The target is Bcl-2-related protein A1 from the sea cucumber Holothuria leucospilota, and the binder is a nanobody.

Target sequence: MGKLGKTAWELGRNFLNGKLNPQTSIYTKTLYRVGKQIDEKFETALNEMVNHVRQCDKETIKATLDAMFEDGLYSWGIIVMAYVFIRKCAQRSREQGKDKDTIEQLAQFVGEYVEDRCTQWIEQREGWSNIYKEHTQ

Starting nanobody: QVQLQESGGGLVQAGGSLRLSCAASGNTISFLLMGWYRQAPGKEREFVAAIILNLATKYADSVKGRFTISRDNAKNTVYLQMNSLKPEDTAVYYCASGKGRYWGQGTQVTVSS

Co-folded model of the target and the binder:
């Protein structure tokens, strides 16, 4: 797992757990800020995406993420949306009584997904440091 | 199911502008990827522009810098702003959901010299 994938995993854990732990990373602060904006702007769409996955199983979640990244349309906004979507799945899982290990598996899953799917695009944009240059275009 | 209603086509002189609209109704998953395609007489339908929600866009090389796709997330409405129009842009323009899973009926754009 490379440096970019390690960052994607750490962001997943920190974002789903709702806490900035000893990281003072600008990436984590930006994910919280942009994620809040996306959650507010796309609340209806996000809720319907979460309702579509119903049981919050990995196979259905992956299919939904694959639709978001279809045709190689990338932006920091789409990447942040993936993290917001998985956080909402984790919230749904907590409401359904799923255990802490299931929630942690969702956090790890988003990091692995972003690493696998987005690393080339992130490298072409000079790494995670450009996440706070987010523009929806 | 998904329904797409296009508007805004018409006749315009070269160098002019038009704005196309596509109102979508149906479930939200079907609207994640929206796009515009066009078909000139005697030619195959070709890609023009696509947008995922309002977070990522893609354009055909022939329209980059002249056309802008956008979306009003509250209205599930996708727009195509077409500037600096050329006679070669004359076509029926189609709104599409997904990778062309659902299509509108098309709106004619005619650019006169």
């Amino acid at each position: 797992m490379g440096k970019l994938g390690k960052t994607a995993w750490e962001l997943g854990r920190n974002f789903l757990n709702g806490k900035l732990n000893p990281q003072t990373s600008i990436y984590t602060k930006t994910l919280y800020r942009v994620g809040k904006q996306i959650d507010e702007k796309f609340e209806t769409a996000l809720n319907e995406m979460v309702n579509h996955v119903r049981q919050c199983d990995k196979e259905t979640i992956k299919a939904t993420l694959d639709a978001m990244f279809e045709d190689g349309l990338y932006s920091w906004g789409i990447i942040v949306m993936a993290y917001v979507f998985i956080r909402k799945c984790a919230q749904r899982s907590r409401e359904q009584g799923k255990d802490k290990d299931t929630i942690e598996q969702l956090a790890q899953f988003v990091g692995e997904y972003v690493e696998d799917r987005c690393t080339q695009w992130i490298e072409q944009r000079e790494g995670w440091s450009n996440i706070y240059k987010e523009h929806t275009q | 199911q998904v329904q797409l209603q296009e508007s805004g086509g018409g006749l315009v002189q070269a160098g002019g502008s038009l704005r196309l609209s596509c109102a979508a109704s149906g479930n939200t998953i079907s609207f994640l990827l929206m796009g515009w395609y066009r078909q000139a007489p005697g030619k195959e339908r070709e890609f023009v522009a696509a947008i995922i929600l309002n977070l990522a866009t893609k354009y055909a090389d022939s329209v980059k810098g002249r056309f802008t796709i956008s979306r009003d997330n509250a209205k599930n409405t996708v727009y195509l702003q077409m500037n600096s129009l050329k006679p070669e842009d004359t076509a029926v323009y189609y709104c599409a959901s997904g990778k062309g899973r659902y299509w509108g009926q098309g709106t004619q754009v005619t650019v006169s010299s």

The target site combines helical residues, including F42, M49, H52, I78 and M81, with a loop from E70 to S75. Numbering runs sequentially along each chain, not by an antibody scheme. Every structure and binding outcome here comes from computation rather than experiment. Each variant is built on the best design so far, called the baseline, and compared with it.

## Variant 1: position 55

The starting nanobody has no reliable placement on the target, so the contacts of its CDR2 residue L55 are unknown. Would L to G at position 55 be a step backward?

Result: Yes, predicted binding worsens, and leucine stays. The variant cannot be placed either, so no contacts explain the drop.

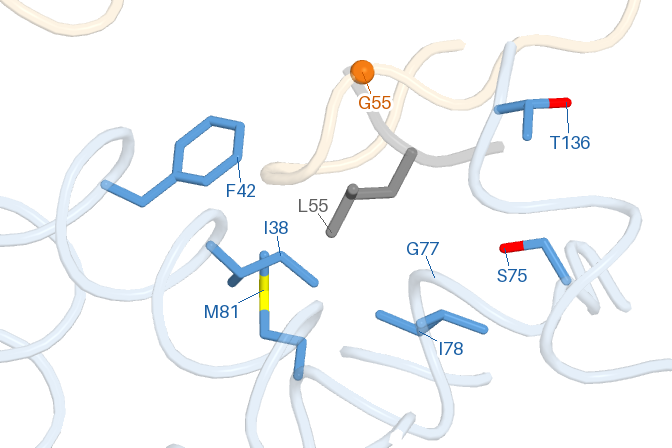
L to G at position 55, with the old side chain gray, the new one orange, and target residues, including F42, S75 and I78, blue. The close-ups each come from a single predicted structure, whose polar contacts are dashed; some don't hold up in repeat predictions, and the text doesn't count them.

## Variant 2: positions 28 and 54

The binder's T28 in CDR1 and N54 in CDR2 also lack known partners. How would T to I at position 28 and N to D at position 54 change the interaction?

Result: They are predicted to strengthen it, and both enter the baseline. I28 rests against the target's E48 and M49, while D54 meets F42 and forms a salt bridge with K41. Added nonpolar surface and a charge pair may both help, but their effects cannot be separated.

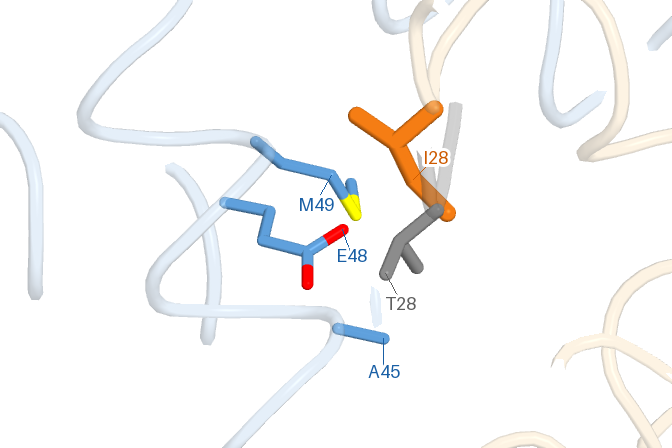
T to I at position 28, with target residues A45, E48 and M49.

## Variant 3: position 99

In CDR3, K99 lies against the target's E70 and D71, forming a salt bridge with D71. In which direction does K to R at position 99 push binding?

Result: Predicted binding stays about level, and the baseline stands. Arginine touches the same residues but bridges to E70, apparently trading one charge pair for another.

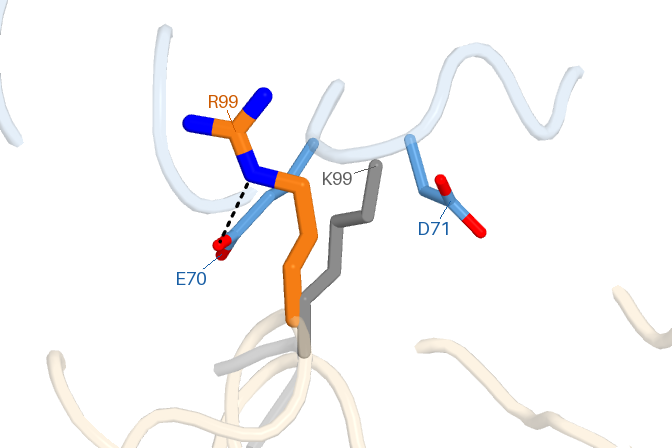
K to R at position 99, with target residues E70 and D71.

## Variant 4: position 99

The binder's K99 thus still pairs with the target's D71. What happens to affinity when K to G at position 99 is introduced?

Result: Predicted affinity rises, and G99 is carried forward. Glycine only grazes the target's E70, while the binder's I52 gains contact with F69. The salt bridge appears dispensable, and removing a long side chain may let the nanobody settle differently.

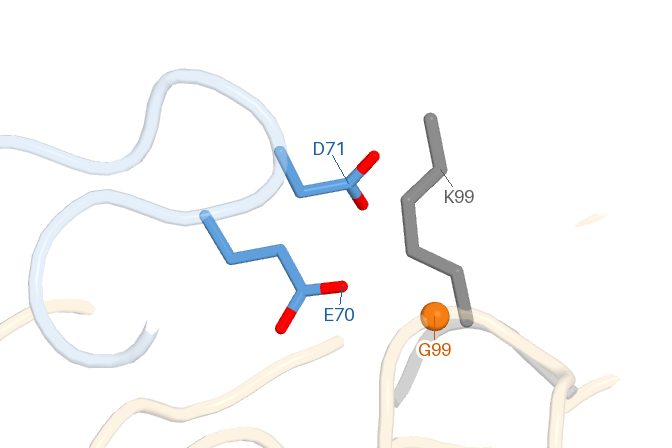
K to G at position 99, with target residues E70 and D71.

## Variant 5: positions 32, 52 and 53

The binder's L32 touches the target's A67, its I52 touches M68, F69, L73 and I78, and its L53 touches M81. Would L to F at position 32, I to P at position 52 and L to M at position 53 set the binder back?

Result: Yes, predicted binding is far worse, and none is kept. The nanobody no longer has a dependable placement. Proline may distort CDR2, or phenylalanine may crowd the interface, but no single substitution can be blamed.

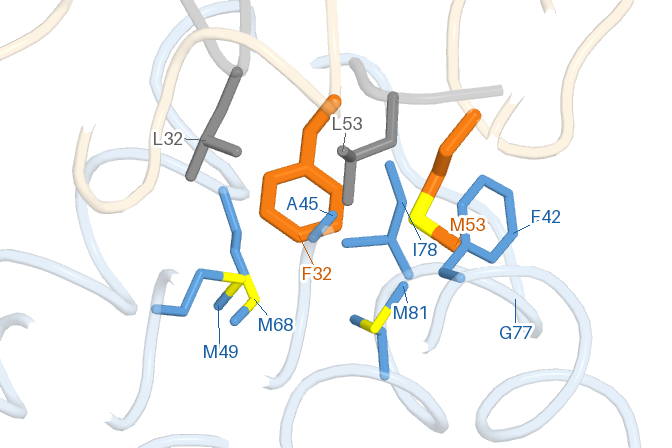
L to M at position 53 and L to F at position 32, with target residues including M49, M68 and M81.

## Variant 6: position 30

S30 in CDR1 makes no lasting contact with the target. How would S to D at position 30 change the interaction?

Result: It is expected to change little, and serine stays. Aspartate finds no steady partner either, which probably explains the indifference.

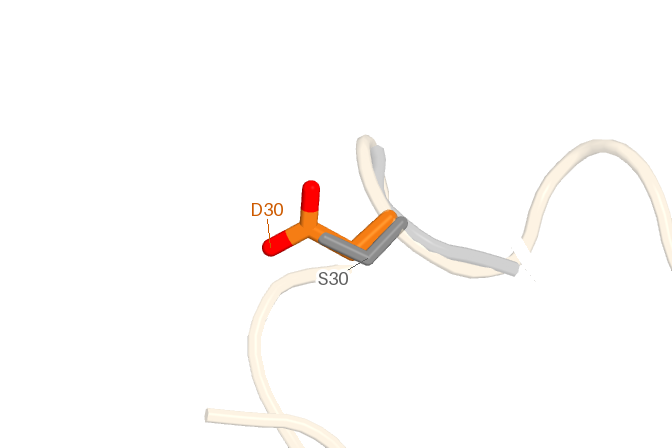
S to D at position 30, with no target residue near enough to draw.

## Variant 7: positions 29, 33 and 52

The binder's I29 meets the target's M49, H52 and T64, its L33 meets E70 and D71, and its I52 meets M68, F69, L73 and I78. Which way do I to V at position 29, L to V at position 33 and I to A at position 52 push binding?

Result: Upward in the prediction, and all three join the baseline. V29 keeps the target's H52 and T64, V33 touches E70 and L73, and A52 keeps only L73.

Elsewhere, the binder's N27 reaches the target's H52, and its L53 reaches A45. Its D54 trades the K41 salt bridge for a hydrogen bond to S75, while its L55 loses contact with F42 and a backbone hydrogen bond to S75. Together, the smaller side chains seem to let the loops reseat.

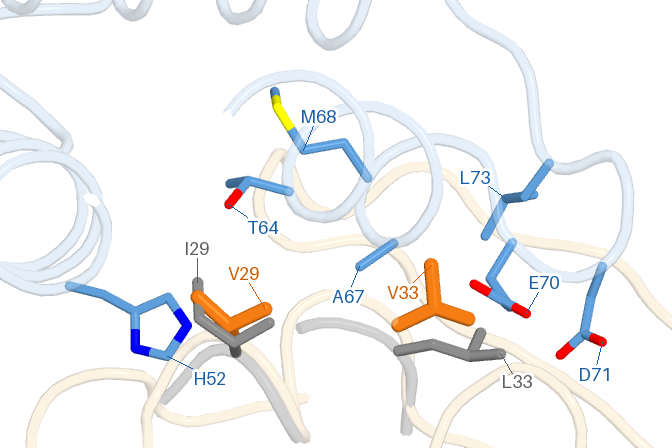
I to V at position 29 and L to V at position 33, with target residues including H52, T64, E70 and L73.

## Variant 8: position 57

T57 in CDR2 only brushes the target's L73. What happens to affinity with T to A at position 57?

Result: Computed affinity holds about steady, and threonine remains. Alanine brushes L73 just as lightly, suggesting that this side chain contributes little.

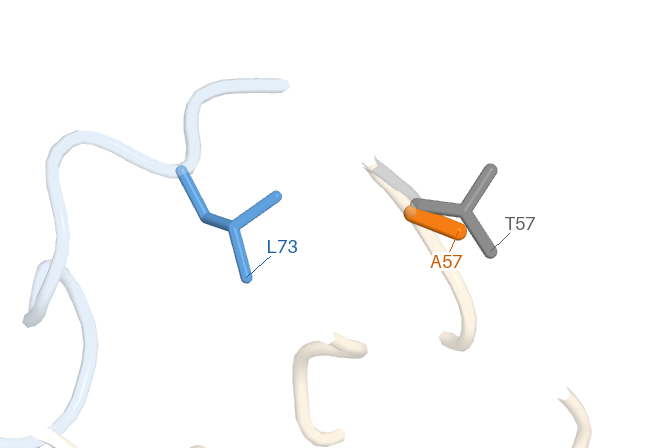
T to A at position 57, with target residue L73.

## Variant 9: position 55

In the current baseline, L55 has no consistent partner on the target. Would L to G at position 55 be a step backward here?

Result: No, it is a predicted step forward, and G55 is adopted. Glycine has no steady partner either, but the binder's A52 gains contact with the target's I78, while D54 loses a hydrogen bond to the I78 backbone. CDR2 may be shifting subtly. The same substitution fares worse in variant 1, so its effect appears to depend on the surrounding sequence.

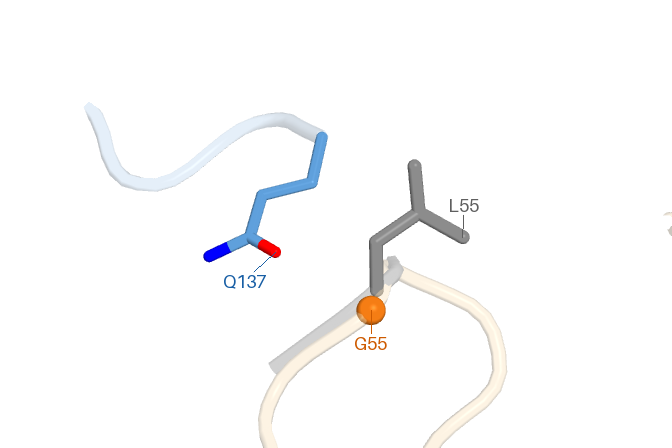
L to G at position 55, with target residue Q137.

## Variant 10: position 29

V29 in CDR1 sits against the target's H52 and T64. How would V to W at position 29 alter the interaction?

Result: It would weaken the modelled interaction, so valine stays. Tryptophan touches the target's E48 and H52 but leaves T64. The binder's N27 loses its hydrogen bond to H52, although L53 gains contact with F42. The large ring probably displaces CDR1.

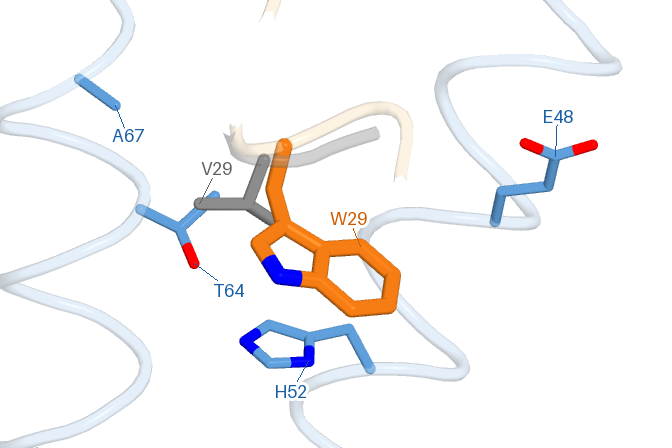
V to W at position 29, with target residues E48, H52, T64 and A67.

## Variant 11: positions 50 and 54

In CDR2, A50 skims the target's D71 and L73, while D54 lies against F42, G77 and I78 and hydrogen-bonds to S75. In which direction do A to Q at position 50 and D to L at position 54 move binding?

Result: Predicted binding moves sharply downward, and both are discarded. Q50 contacts the target's D71 and L73, hydrogen-bonding to D71. L54 adds M81 but loses the S75 bond. The binder's V29 and L53 gain M49 and F42 respectively, while V33 loses D71 and A52 loses I78. The missing hydrogen bond or crowding by glutamine could outweigh the added contacts.

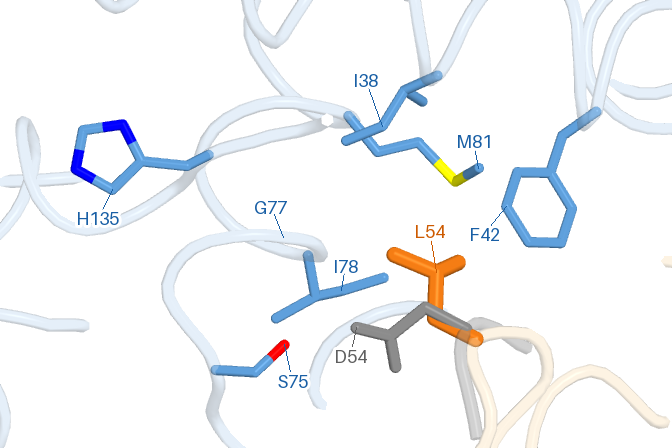
D to L at position 54, with target residues including F42, S75, I78 and M81.

## Variant 12: position 27

N27 in CDR1 leans on the target's H52 and hydrogen-bonds to it. What happens to affinity when N to T at position 27 is introduced?

Result: Predicted affinity hardly moves, and the baseline is unchanged. Threonine loses the bond and scarcely reaches H52, so that bond seems to matter little by itself.

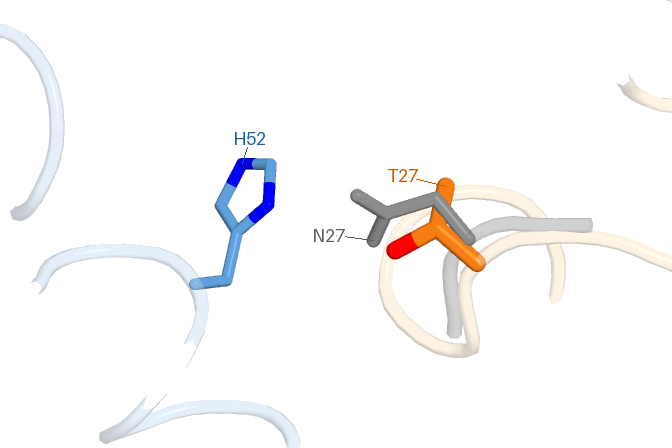
N to T at position 27, with target residue H52.

## Variant 13: positions 28, 53 and 54

The binder's I28 contacts the target's E48 and M49, its L53 contacts A45 and M81, and its D54 contacts F42, S75, G77 and I78. Would I to A at position 28, L to F at position 53 and D to S at position 54 be a step backward?

Result: Yes, a large one in predicted binding, and none is retained. No trustworthy placement remains. Shrinking two contact residues while enlarging another plausibly spoils the fit, though each one's share is unknown.

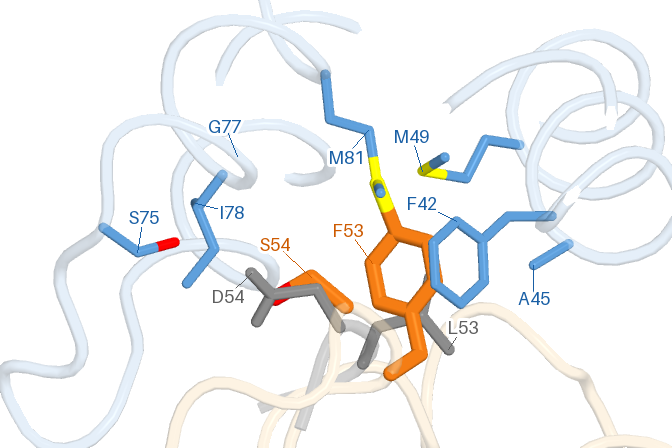
D to S at position 54 and L to F at position 53, with target residues including F42, A45, S75 and M81.

## Variant 14: position 52

The binder's A52 nestles against the target's L73 and I78. How would A to I at position 52 change the interaction?

Result: It is predicted to weaken it, so alanine stays. Isoleucine touches the same residues, but the binder's V33 loses the target's D71 and L73, and its K58 loses a hydrogen bond to the D71 backbone. In exchange, its V29 reaches M49 and its D54 bonds to the I78 backbone. The extra bulk may pry neighboring residues away from the target's loop.

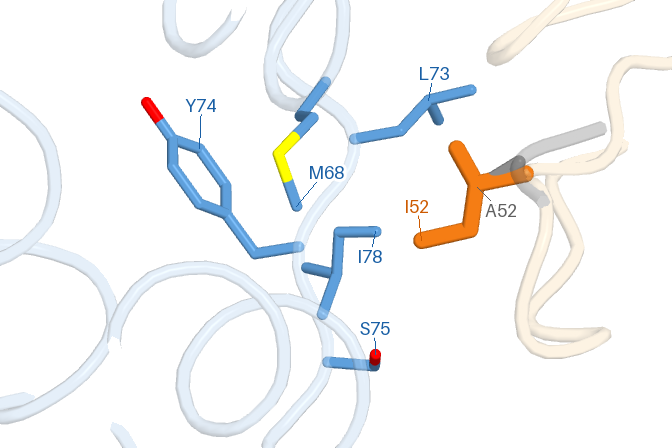
A to I at position 52, with target residues including M68, L73 and I78.

## Variant 15: positions 30, 55 and 56

The binder's S30 and G55 lack stable contacts, and its A56 grazes the target's L73, Y74 and S75. Which way do S to D at position 30, G to L at position 55 and A to S at position 56 push binding?

Result: Predicted binding stays roughly put, and so does the baseline. S56 hydrogen-bonds to the target's S75, while D30 and L55 find no steady partner. The binder's D54 exchanges F42 for M81, and its V29 loses T64. The new bond might offset a cost of restoring leucine, but the contacts do not settle this.

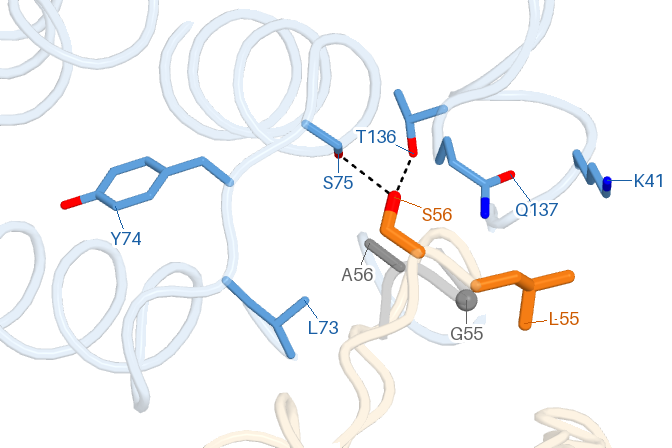
A to S at position 56 and G to L at position 55, with target residues including L73, Y74 and S75.

## What the predictions favor

The best design is variant 9, with far better predicted binding than the start and an interface modelled with moderate confidence. It carries the new residues I28, V29, V33, A52, D54, G55 and G99.

Final nanobody: QVQLQESGGGLVQAGGSLRLSCAASGNIVSFLVMGWYRQAPGKEREFVAAIALDGATKYADSVKGRFTISRDNAKNTVYLQMNSLKPEDTAVYYCASGGGRYWGQGTQVTVSS

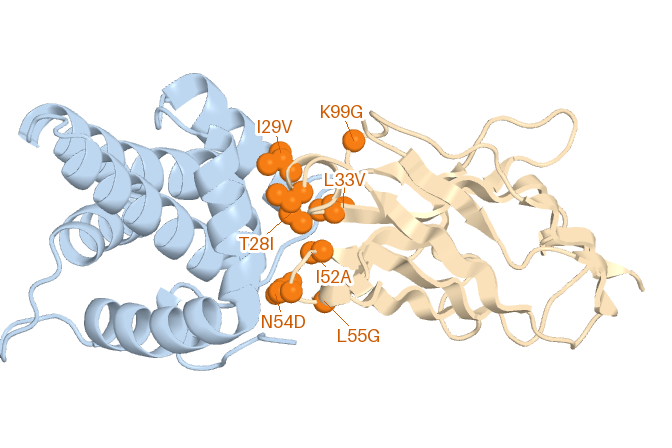
The final complex, with the target pale blue, the binder pale orange, and side chains that differ from the start as orange spheres.

The predictions favor modest aliphatic side chains in CDR1 and CDR2. The binder's I28, V29, L32 and L53 cover the target's helical surface around A45, M49, H52, M68 and M81, while its V33 and A52 flank L73. Single substitutions support alanine over isoleucine at position 52 and valine over tryptophan at position 29. Evidence for the others comes only from combined changes.

Polar contacts tie CDR2 to the target's loop, with the binder's D54 bonding to S75 and its K58 to the D71 backbone. Aspartate at position 54 looks worth keeping, although it is never varied alone. Glycine is favored at position 99 and, in the later sequence context, at position 55. Positions 27, 30 and 57 tolerate the substitutions tried.

The predictions argue against bulk at binder positions 29 and 52, and against the tested combinations that replace L53 or D54. They favor compact side chains that fit together over larger ones that merely add a contact or a charge pair.